Nanobody substitutions at the surface of a DUF2200 domain-containing protein

The target was a DUF2200 domain-containing protein from Lactobacillales, possibly represented here by a single domain. Its sequence was: MKEEVDEIICWLTGYSQTELEYQLQKQVTFEQFFAEAPVPNPSRSLITGVVCGVRVEDIEDNLMKEIRYLDKMIDELAKGKKMEKILRS

The binder was a 117-residue nanobody (VHH), with the starting sequence: QVQLVESGGGLVQAGDSLRLSCAASGRTSLIFRLGWFRQAPGKERERVASIMILGGGTDYADSVKGRFTISRDNAKRTLYLQMNTLKPEDTAVYYCAASDITDEYYWGQGTQVTVSS

Structure prediction before any mutation:
Amino acid sequence: MKEEVDEIICWLTGYSQTELEYQLQKQVTFEQFFAEAPVPNPSRSLITGVVCGVRVEDIEDNLMKEIRYLDKMIDELAKGKKMEKILRS
Amino acid sequence: QVQLVESGGGLVQAGDSLRLSCAASGRTSLIFRLGWFRQAPGKERERVASIMILGGGTDYADSVKGRFTISRDNAKRTLYLQMNTLKPEDTAVYYCAASDITDEYYWGQGTQVTVSS
Repeated sequence: MKEEVDEIICWLTGYSQTELEYQLQKQVTFEQFFAEAPVPNPSRSLITGVVCGVRVEDIEDNLMKEIRYLDKMIDELAKGKKMEKILRS
Repeated sequence: QVQLVESGGGLVQAGDSLRLSCAASGRTSLIFRLGWFRQAPGKERERVASIMILGGGTDYADSVKGRFTISRDNAKRTLYLQMNTLKPEDTAVYYCAASDITDEYYWGQGTQVTVSS
């Protein structure tokens, strides 16, 4: 489960595992975390649907949209969706 | 490390209301969801309600929709659960929870809620 969540985060942001661990140790804000992402995955725009009562594709704020992409993918993992379907291509 | 302390539990009668509080302290870097879970005797822990730290989106278990409301006070770093129209089946230990970006969970010690008929 932890390894799969880390894989999702790395897919979304372009961080390597080592870079992800470094960011976590730095205790960055969410704004900093996404601002320093090396290669935001362009396929993240394919993520749609509802999480926590909010439709992801309708979100206008960029930071909130990135957070909701991640939240949606983790929700899908928890519901048993296969990683190859979670990581859009 | 985030530390969570619940309060406000007790014994009430069916139909009564009760408000739970959860005080958060410590390190909150990349905590993105707060929530309430409950565990009745002999049952597995179940999610009751959650709220996103940024943007405030909420989610509720079907069994509590319309009766329970999750909220937070950012200035006080406090999470609340307003429980209205309580039923005996709401009897459980209620836990405050936080999750970080890596889906790691942090738990309070729990507060007992007992609803008598």

The site was largely helical. It combined hydrophobic target residues, including L24, F30, F33, I67 and L70, with charged ones such as R68 and D71 and a loop spanning K26 to T29. Both chains are numbered sequentially, without an antibody numbering scheme. All structures were predicted, and every judgement of binding was computed from them rather than measured. Each variant was built on the running best, initially the starting design, and compared with it.

1. F32→Y in CDR1, with neighbouring R33→P, likely made the nanobody a looser binder. Binder F32 had packed against target F30 and D71, while binder R33 had formed a salt bridge with D71. The variant could not be placed reliably. Proline removes the charge and restricts the backbone, but its effect could not be separated from that of the tyrosine.

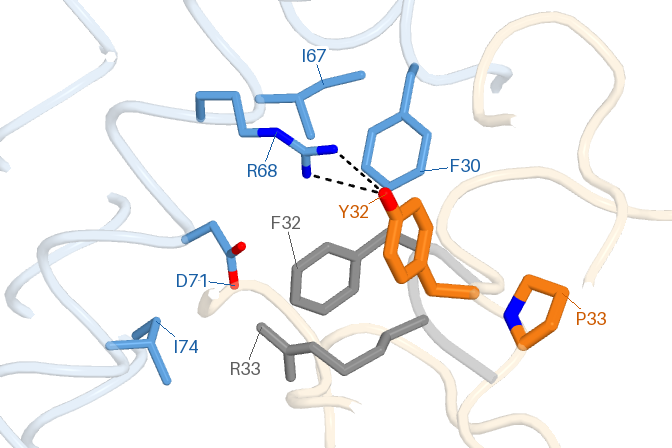
F32→Y and R33→P near target F30, I67, R68, D71 and I74, with old side chains in gray, new ones in orange and target residues in blue. Only one of the repeated predictions is pictured each time, with dashes for its possible hydrogen bonds; the text follows the consensus of the predictions, so the two can differ.

2. Given R27→S and I31→F in CDR1, the variant was expected to fall short of the running best. Binder R27 had rested against target Q27, and I31 had only grazed target F30. No dependable pose emerged, and these modest contacts did not explain why.

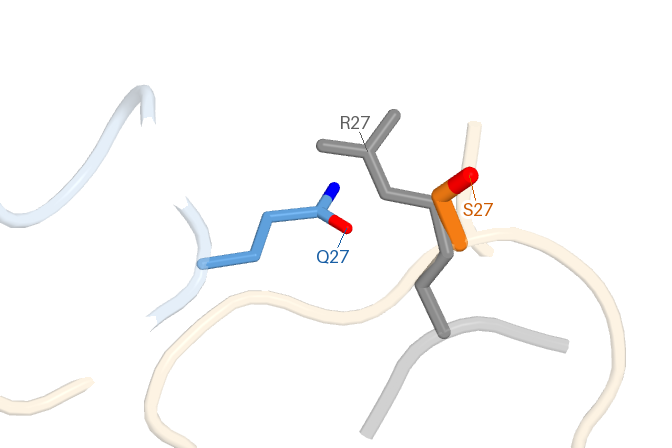
R27→S beside target Q27.

3. With R33→F and the CDR2 substitution D59→N, the binder's predicted hold loosened. Binder D59 had no steady target contact, whereas R33 had paired with target D71, and the new pose was uncertain. As in variant 1, the only positive charge bridging to D71 had been removed, suggesting that this carboxylate favored a cationic partner.

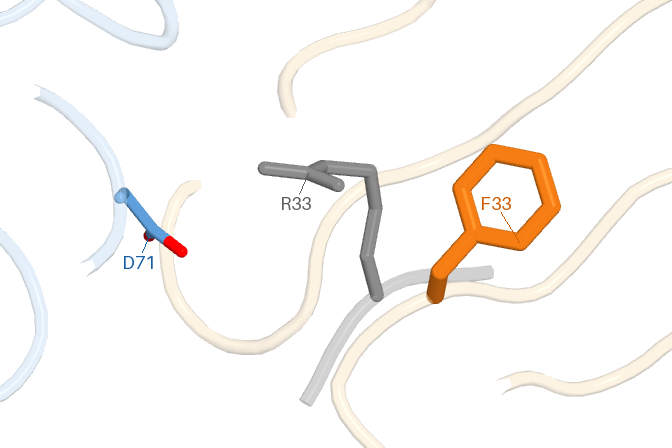
R33→F beside target D71.

4. Incorporating F32→R, T58→Y in CDR2 and I101→Y in CDR3 was predicted to reduce affinity. Binder F32 had lain against target F30 and D71, T58 had brushed target C52, and I101 had packed against target F30, F33 and L70. A large, hydroxyl-bearing ring may have fitted that last hydrophobic patch poorly, but no trustworthy complex was available to test the idea.

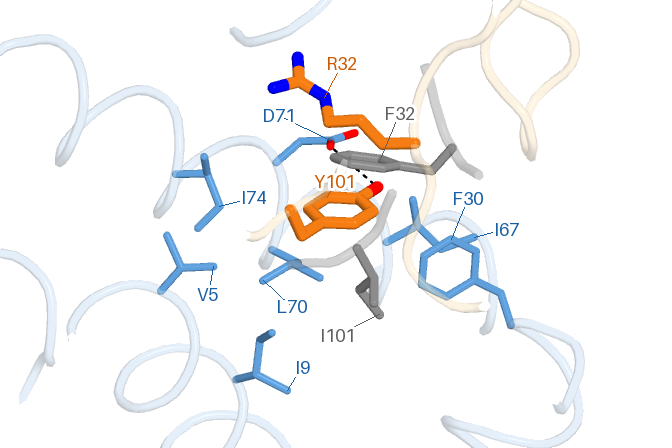
I101→Y and F32→R among target V5, I9, F30, I67, L70, D71 and I74.

5. The variant with F32→K and the CDR2 substitution G55→Y showed improved predicted binding. Binder K32 kept the packing on target F30 and added a salt bridge to D71, as suits a hydrocarbon stem ending in a positive charge. Binder G55 had scarcely reached target M64 and R68, whereas Y55 packed against M64 and hydrogen-bonded to target D61. Binder L54 lost its own contact with M64. Either substitution could have contributed, and both entered the running best.

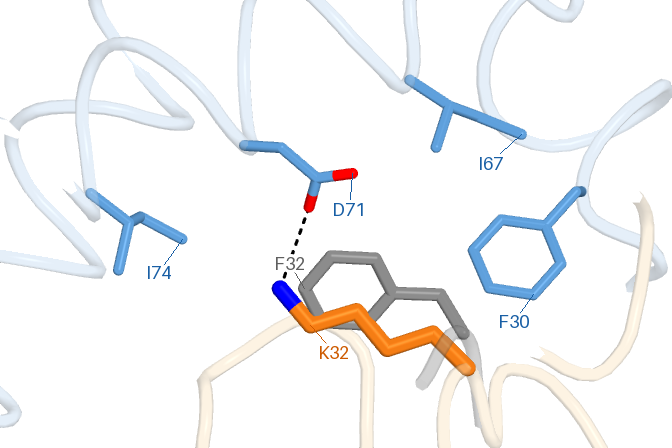
F32→K among target F30, I67, D71 and I74.

6. R27→G with L30→K, both in CDR1, likely made a much looser binder. In the running best, R27 hydrogen-bonded to the backbone of target L24 and packed on Q27, while binder L30 nestled among target L24, V28, F30 and F33. The variant had no convincing pose. Placing a charge in this hydrophobic cluster was plausibly costly, although the arginine contacts were removed too.

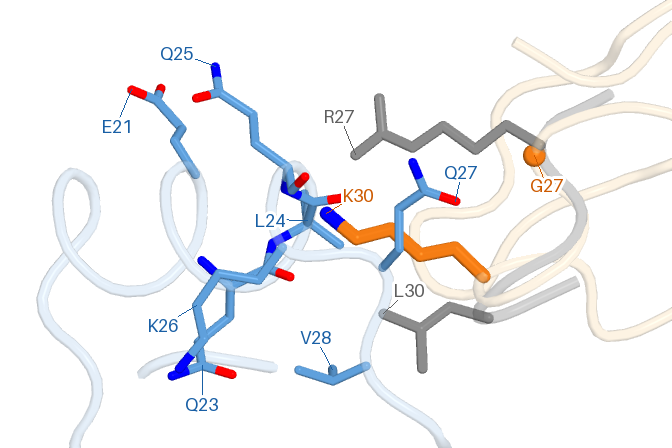
L30→K and R27→G, overlaid on the earlier design's pose, with target E21 and Q23 through V28.

7. Given L30→I and the CDR3 substitutions T102→M and D103→S, the variant was expected to fall far short of the running best. Besides binder L30 in its cluster, T102 had packed on target I9 and L24, and D103 had lightly touched target V5 and I74. The binding mode became uncertain. Isoleucine is hydrophobic but branches nearer the backbone than leucine, so shape may have mattered, as may the longer methionine.

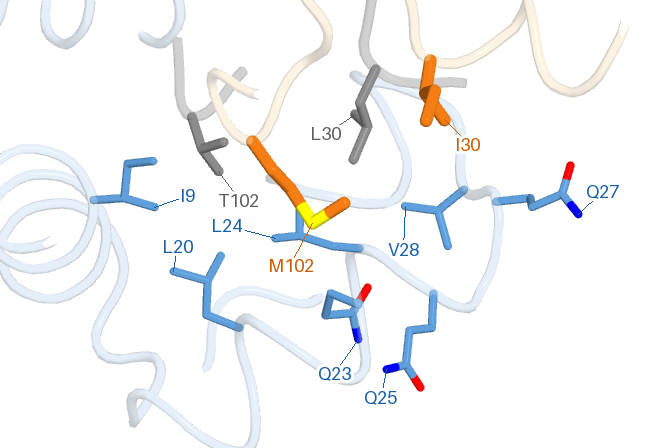
L30→I and T102→M, superposed on the earlier design's pose, with target I9, L20, Q23, L24, Q25, Q27 and V28.

8. With L54→K in CDR2 and T102→Y, the modelled hold loosened greatly. Binder L54 had rested on target F30, and T102 on target I9 and L24. No reliable placement was found. A charge against the aromatic ring, or a bulky ring in place of the compact threonine, could have been responsible.

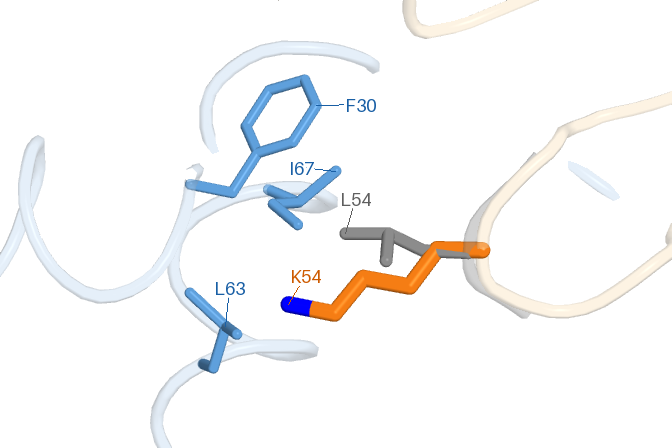
L54→K, laid onto the earlier design's pose, near target F30, L63 and I67.

9. Incorporating M52→E in CDR2 and D103→L was predicted to boost affinity greatly. Binder M52 had made only glancing contact with target R68 and D71, whereas E52 formed a salt bridge with R68, albeit close to the like charge of D71. Binder L103 packed on target V5, which the aspartate had only grazed. Each new side chain matched its main partner chemically, so the gain may have been shared. Both were carried forward.

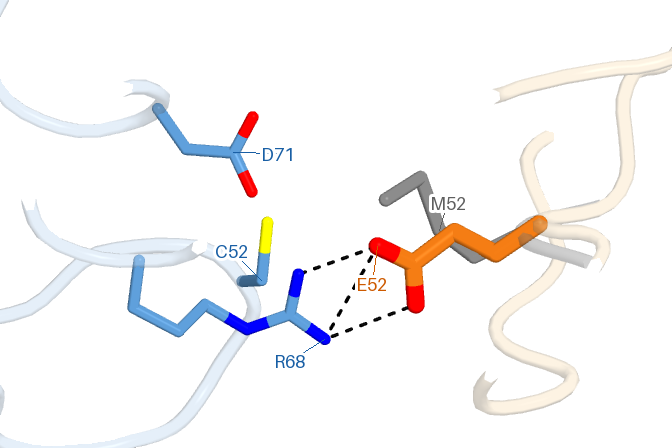
M52→E near target C52, R68 and D71.

10. The CDR3 variant with S99→A, D100→Y and E104→R showed improved computed binding. Binder positions 99 and 100 had no steady target contact before or after. Binder E104 had just touched target K2, while R104 packed against K2 and formed a salt bridge with target D6. Elsewhere, binder L54 gained target I67, I101 gained target F34, and R27 exchanged its Q27 packing and Q25 backbone hydrogen bond for packing on target L24. The new bridge was the most direct explanation, though changes in loop shape could also have helped. All three substitutions joined the running best.

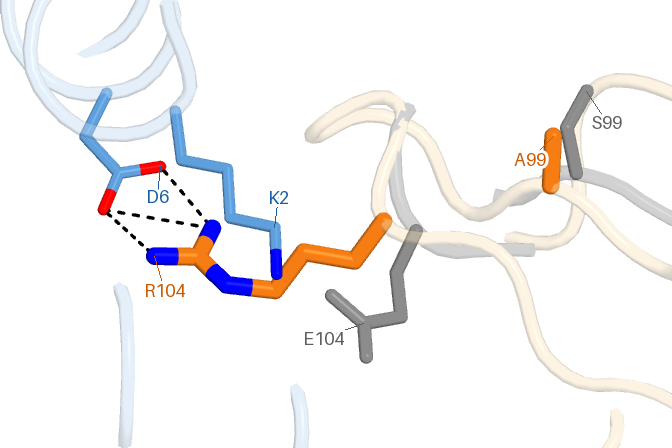
E104→R and S99→A with target K2 and D6.

11. I31→Q with R104→D likely made a far looser binder. Binder Q31, like the isoleucine, only brushed target F30. Binder D104 still packed on target K2 and now formed a salt bridge with it, but the bridge to D6 disappeared. Binder R27 also lost its packing on target L24, and I101 lost F34. Pairing with K2 apparently could not make up for these changes.

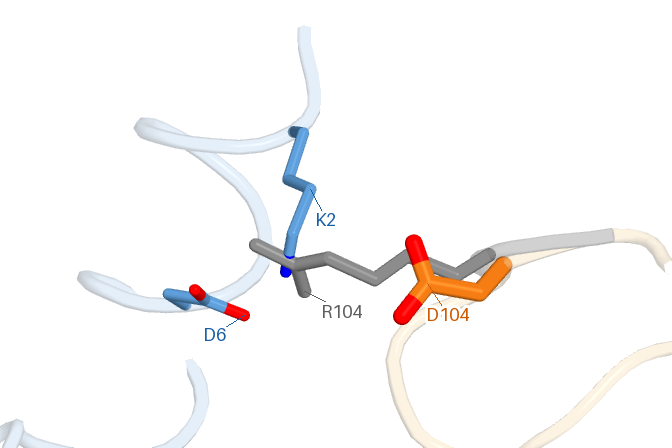
R104→D beside target K2 and D6.

12. Given K32→L and Y55→G, the variant was expected to fall short of the running best. Binder L32 packed on target F30 and I67 but could not bridge to D71. Binder Y55 had by now been packing on target M64 and I67 and hydrogen-bonding to the M64 backbone, and glycine kept none of this. Binder R33 bridged to D71 again and L54 regained M64, which may have softened the loss.

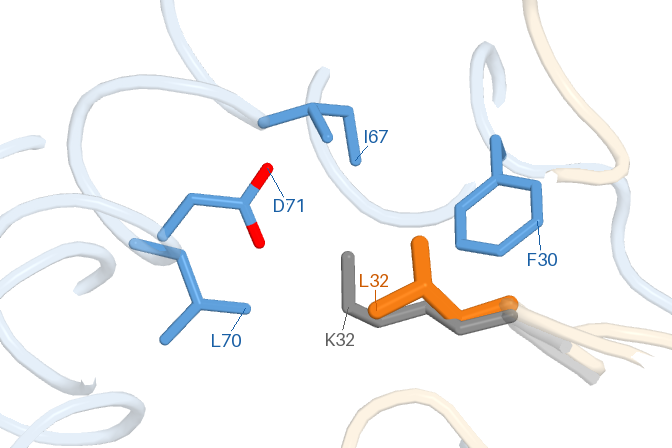
K32→L among target F30, I67, L70 and D71.

13. With K32→R, T102→D and R104→H, the predicted hold loosened markedly. Binder R32 retained target F30 and the D71 bridge but brought its charge close to target R68. Binder D102 kept target L24, lost I9 and paired with K2, while lying near the similarly charged D6. Binder H104 lacked the D6 bridge and hardly reached K2, and Y55 lost target I67. The new repulsions and lost contacts probably outweighed the added salt bridge.

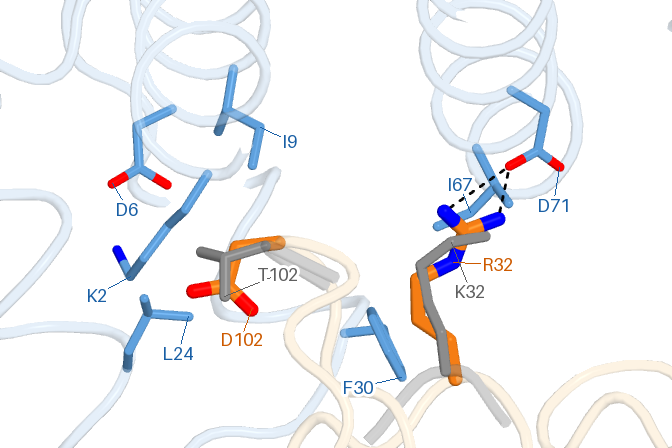
K32→R and T102→D with target K2, D6, I9, L24, F30, I67 and D71.

14. Incorporating Y55→G, I101→L and R104→E was predicted to reduce affinity sharply. The binder's tyrosine contacts vanished, L101 kept target F30, F33 and L70 but not F34, and E104 packed on target K2 without bridging to D6. Binder S29 lost its hydrogen bond to the target K26 backbone, K32 lost F30, and T102 lost I9. New packing of binder R27 on target Q27, and of L54 on target L63, seemingly offered too little in return.

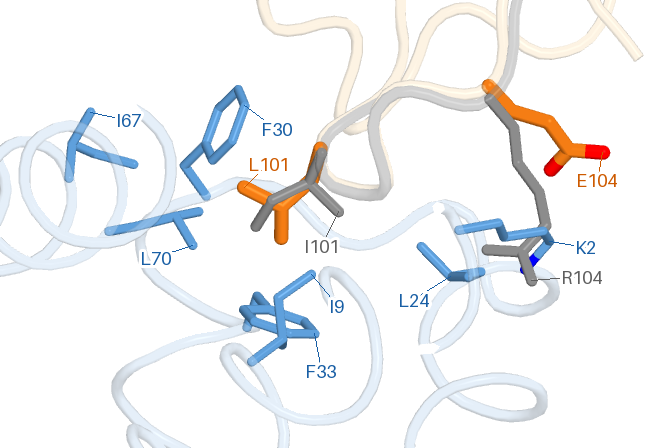
I101→L and R104→E with target K2, I9, L24, F30, F33, I67 and L70.

15. The variant with R27→K, S29→D in CDR1 and L54→W showed greatly reduced predicted binding. Binder K27 kept its packing on target L24 and Q25, but its backbone hydrogen bond moved from L24 to K26. Binder D29 packed on target V28, giving up the serine's K26 hydrogen bond and Q27 contact. Binder W54 added target L63 and M64 to F30 and I67. However, binder E52 lost its bridge to target R68, T102 lost I9, and L103 lost V5, suggesting that local gains came with a poorer overall fit.

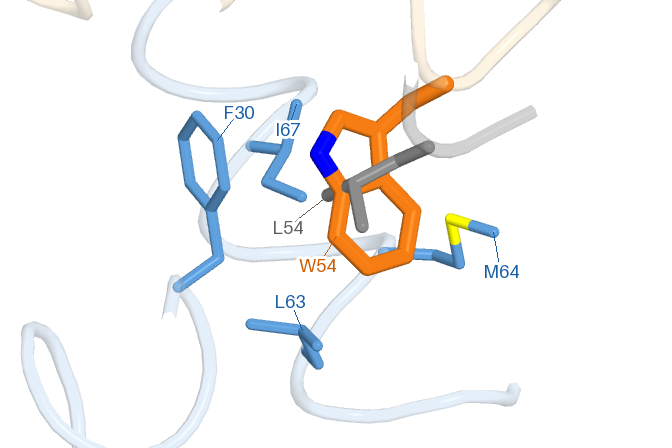
L54→W among target F30, L63, M64 and I67.

16. Y55→G with I101→L likely made a much looser binder. Binder Y55 had engaged target M64 and I67, and I101 had contacted target F30, F33, F34 and L70. The resulting pose was unreliable. Since R104 was retained, the large loss in variant 14 did not require its replacement. The lesser loss in variant 12, which also had Y55→G, hinted that isoleucine's shape mattered at position 101.

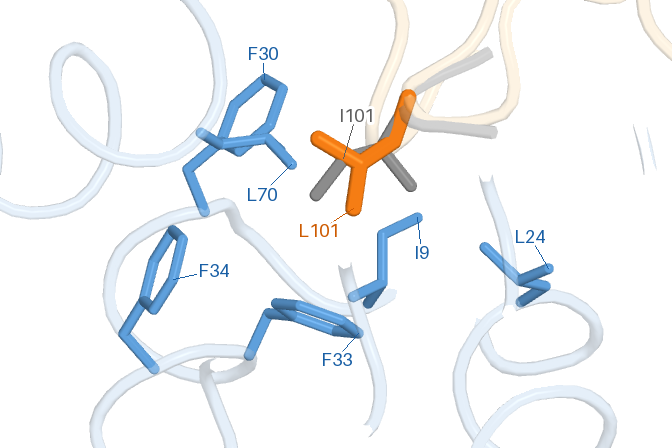
I101→L among target I9, L24, F30, F33, F34 and L70.

The overall best was variant 10, which carried F32→K, M52→E, G55→Y, S99→A, D100→Y, D103→L and E104→R. It was predicted to bind far better than the starting design, through a confidently modelled interface. Its sequence was: QVQLVESGGGLVQAGDSLRLSCAASGRTSLIKRLGWFRQAPGKERERVASIEILYGGTDYADSVKGRFTISRDNAKRTLYLQMNTLKPEDTAVYYCAAAYITLRYYWGQGTQVTVSS

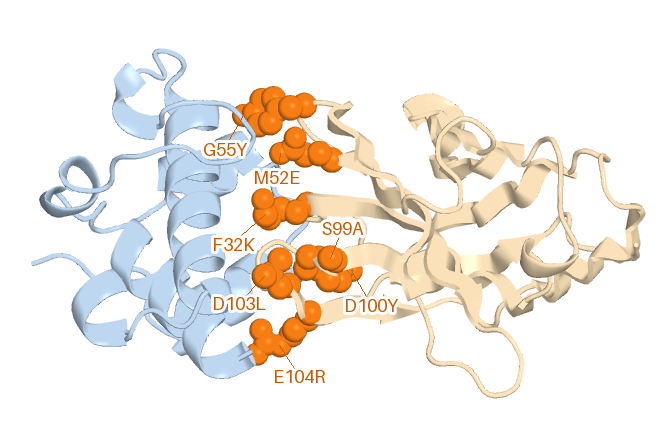
The whole final complex, with the target in pale blue, the binder in pale orange and side chains differing from the start as orange spheres.

Although no substitution was tried alone, the predictions favored a closely fitted hydrophobic centre bordered by matched charges. Binder L30, L54 and I101 covered the patch around target F30, compact T102 met target I9 and L24, and hydrophobic L103 met V5 and I74. Aromatic Y55 covered target M64 and I67, while binder R27 and S29 hydrogen-bonded to the target backbone at L24 and K26. The preferred charges were lysine at binder position 32 for target D71, glutamate at 52 for R68, and arginine at 104 for D6. The predictions argued against charge at binder positions 30, 54 and 102, extra bulk at 54, 101 and 102, a return to glycine at 55, and an acid at 104. Even exchanges between leucine and isoleucine at positions 30 and 101 appeared only in variants expected to bind much less well.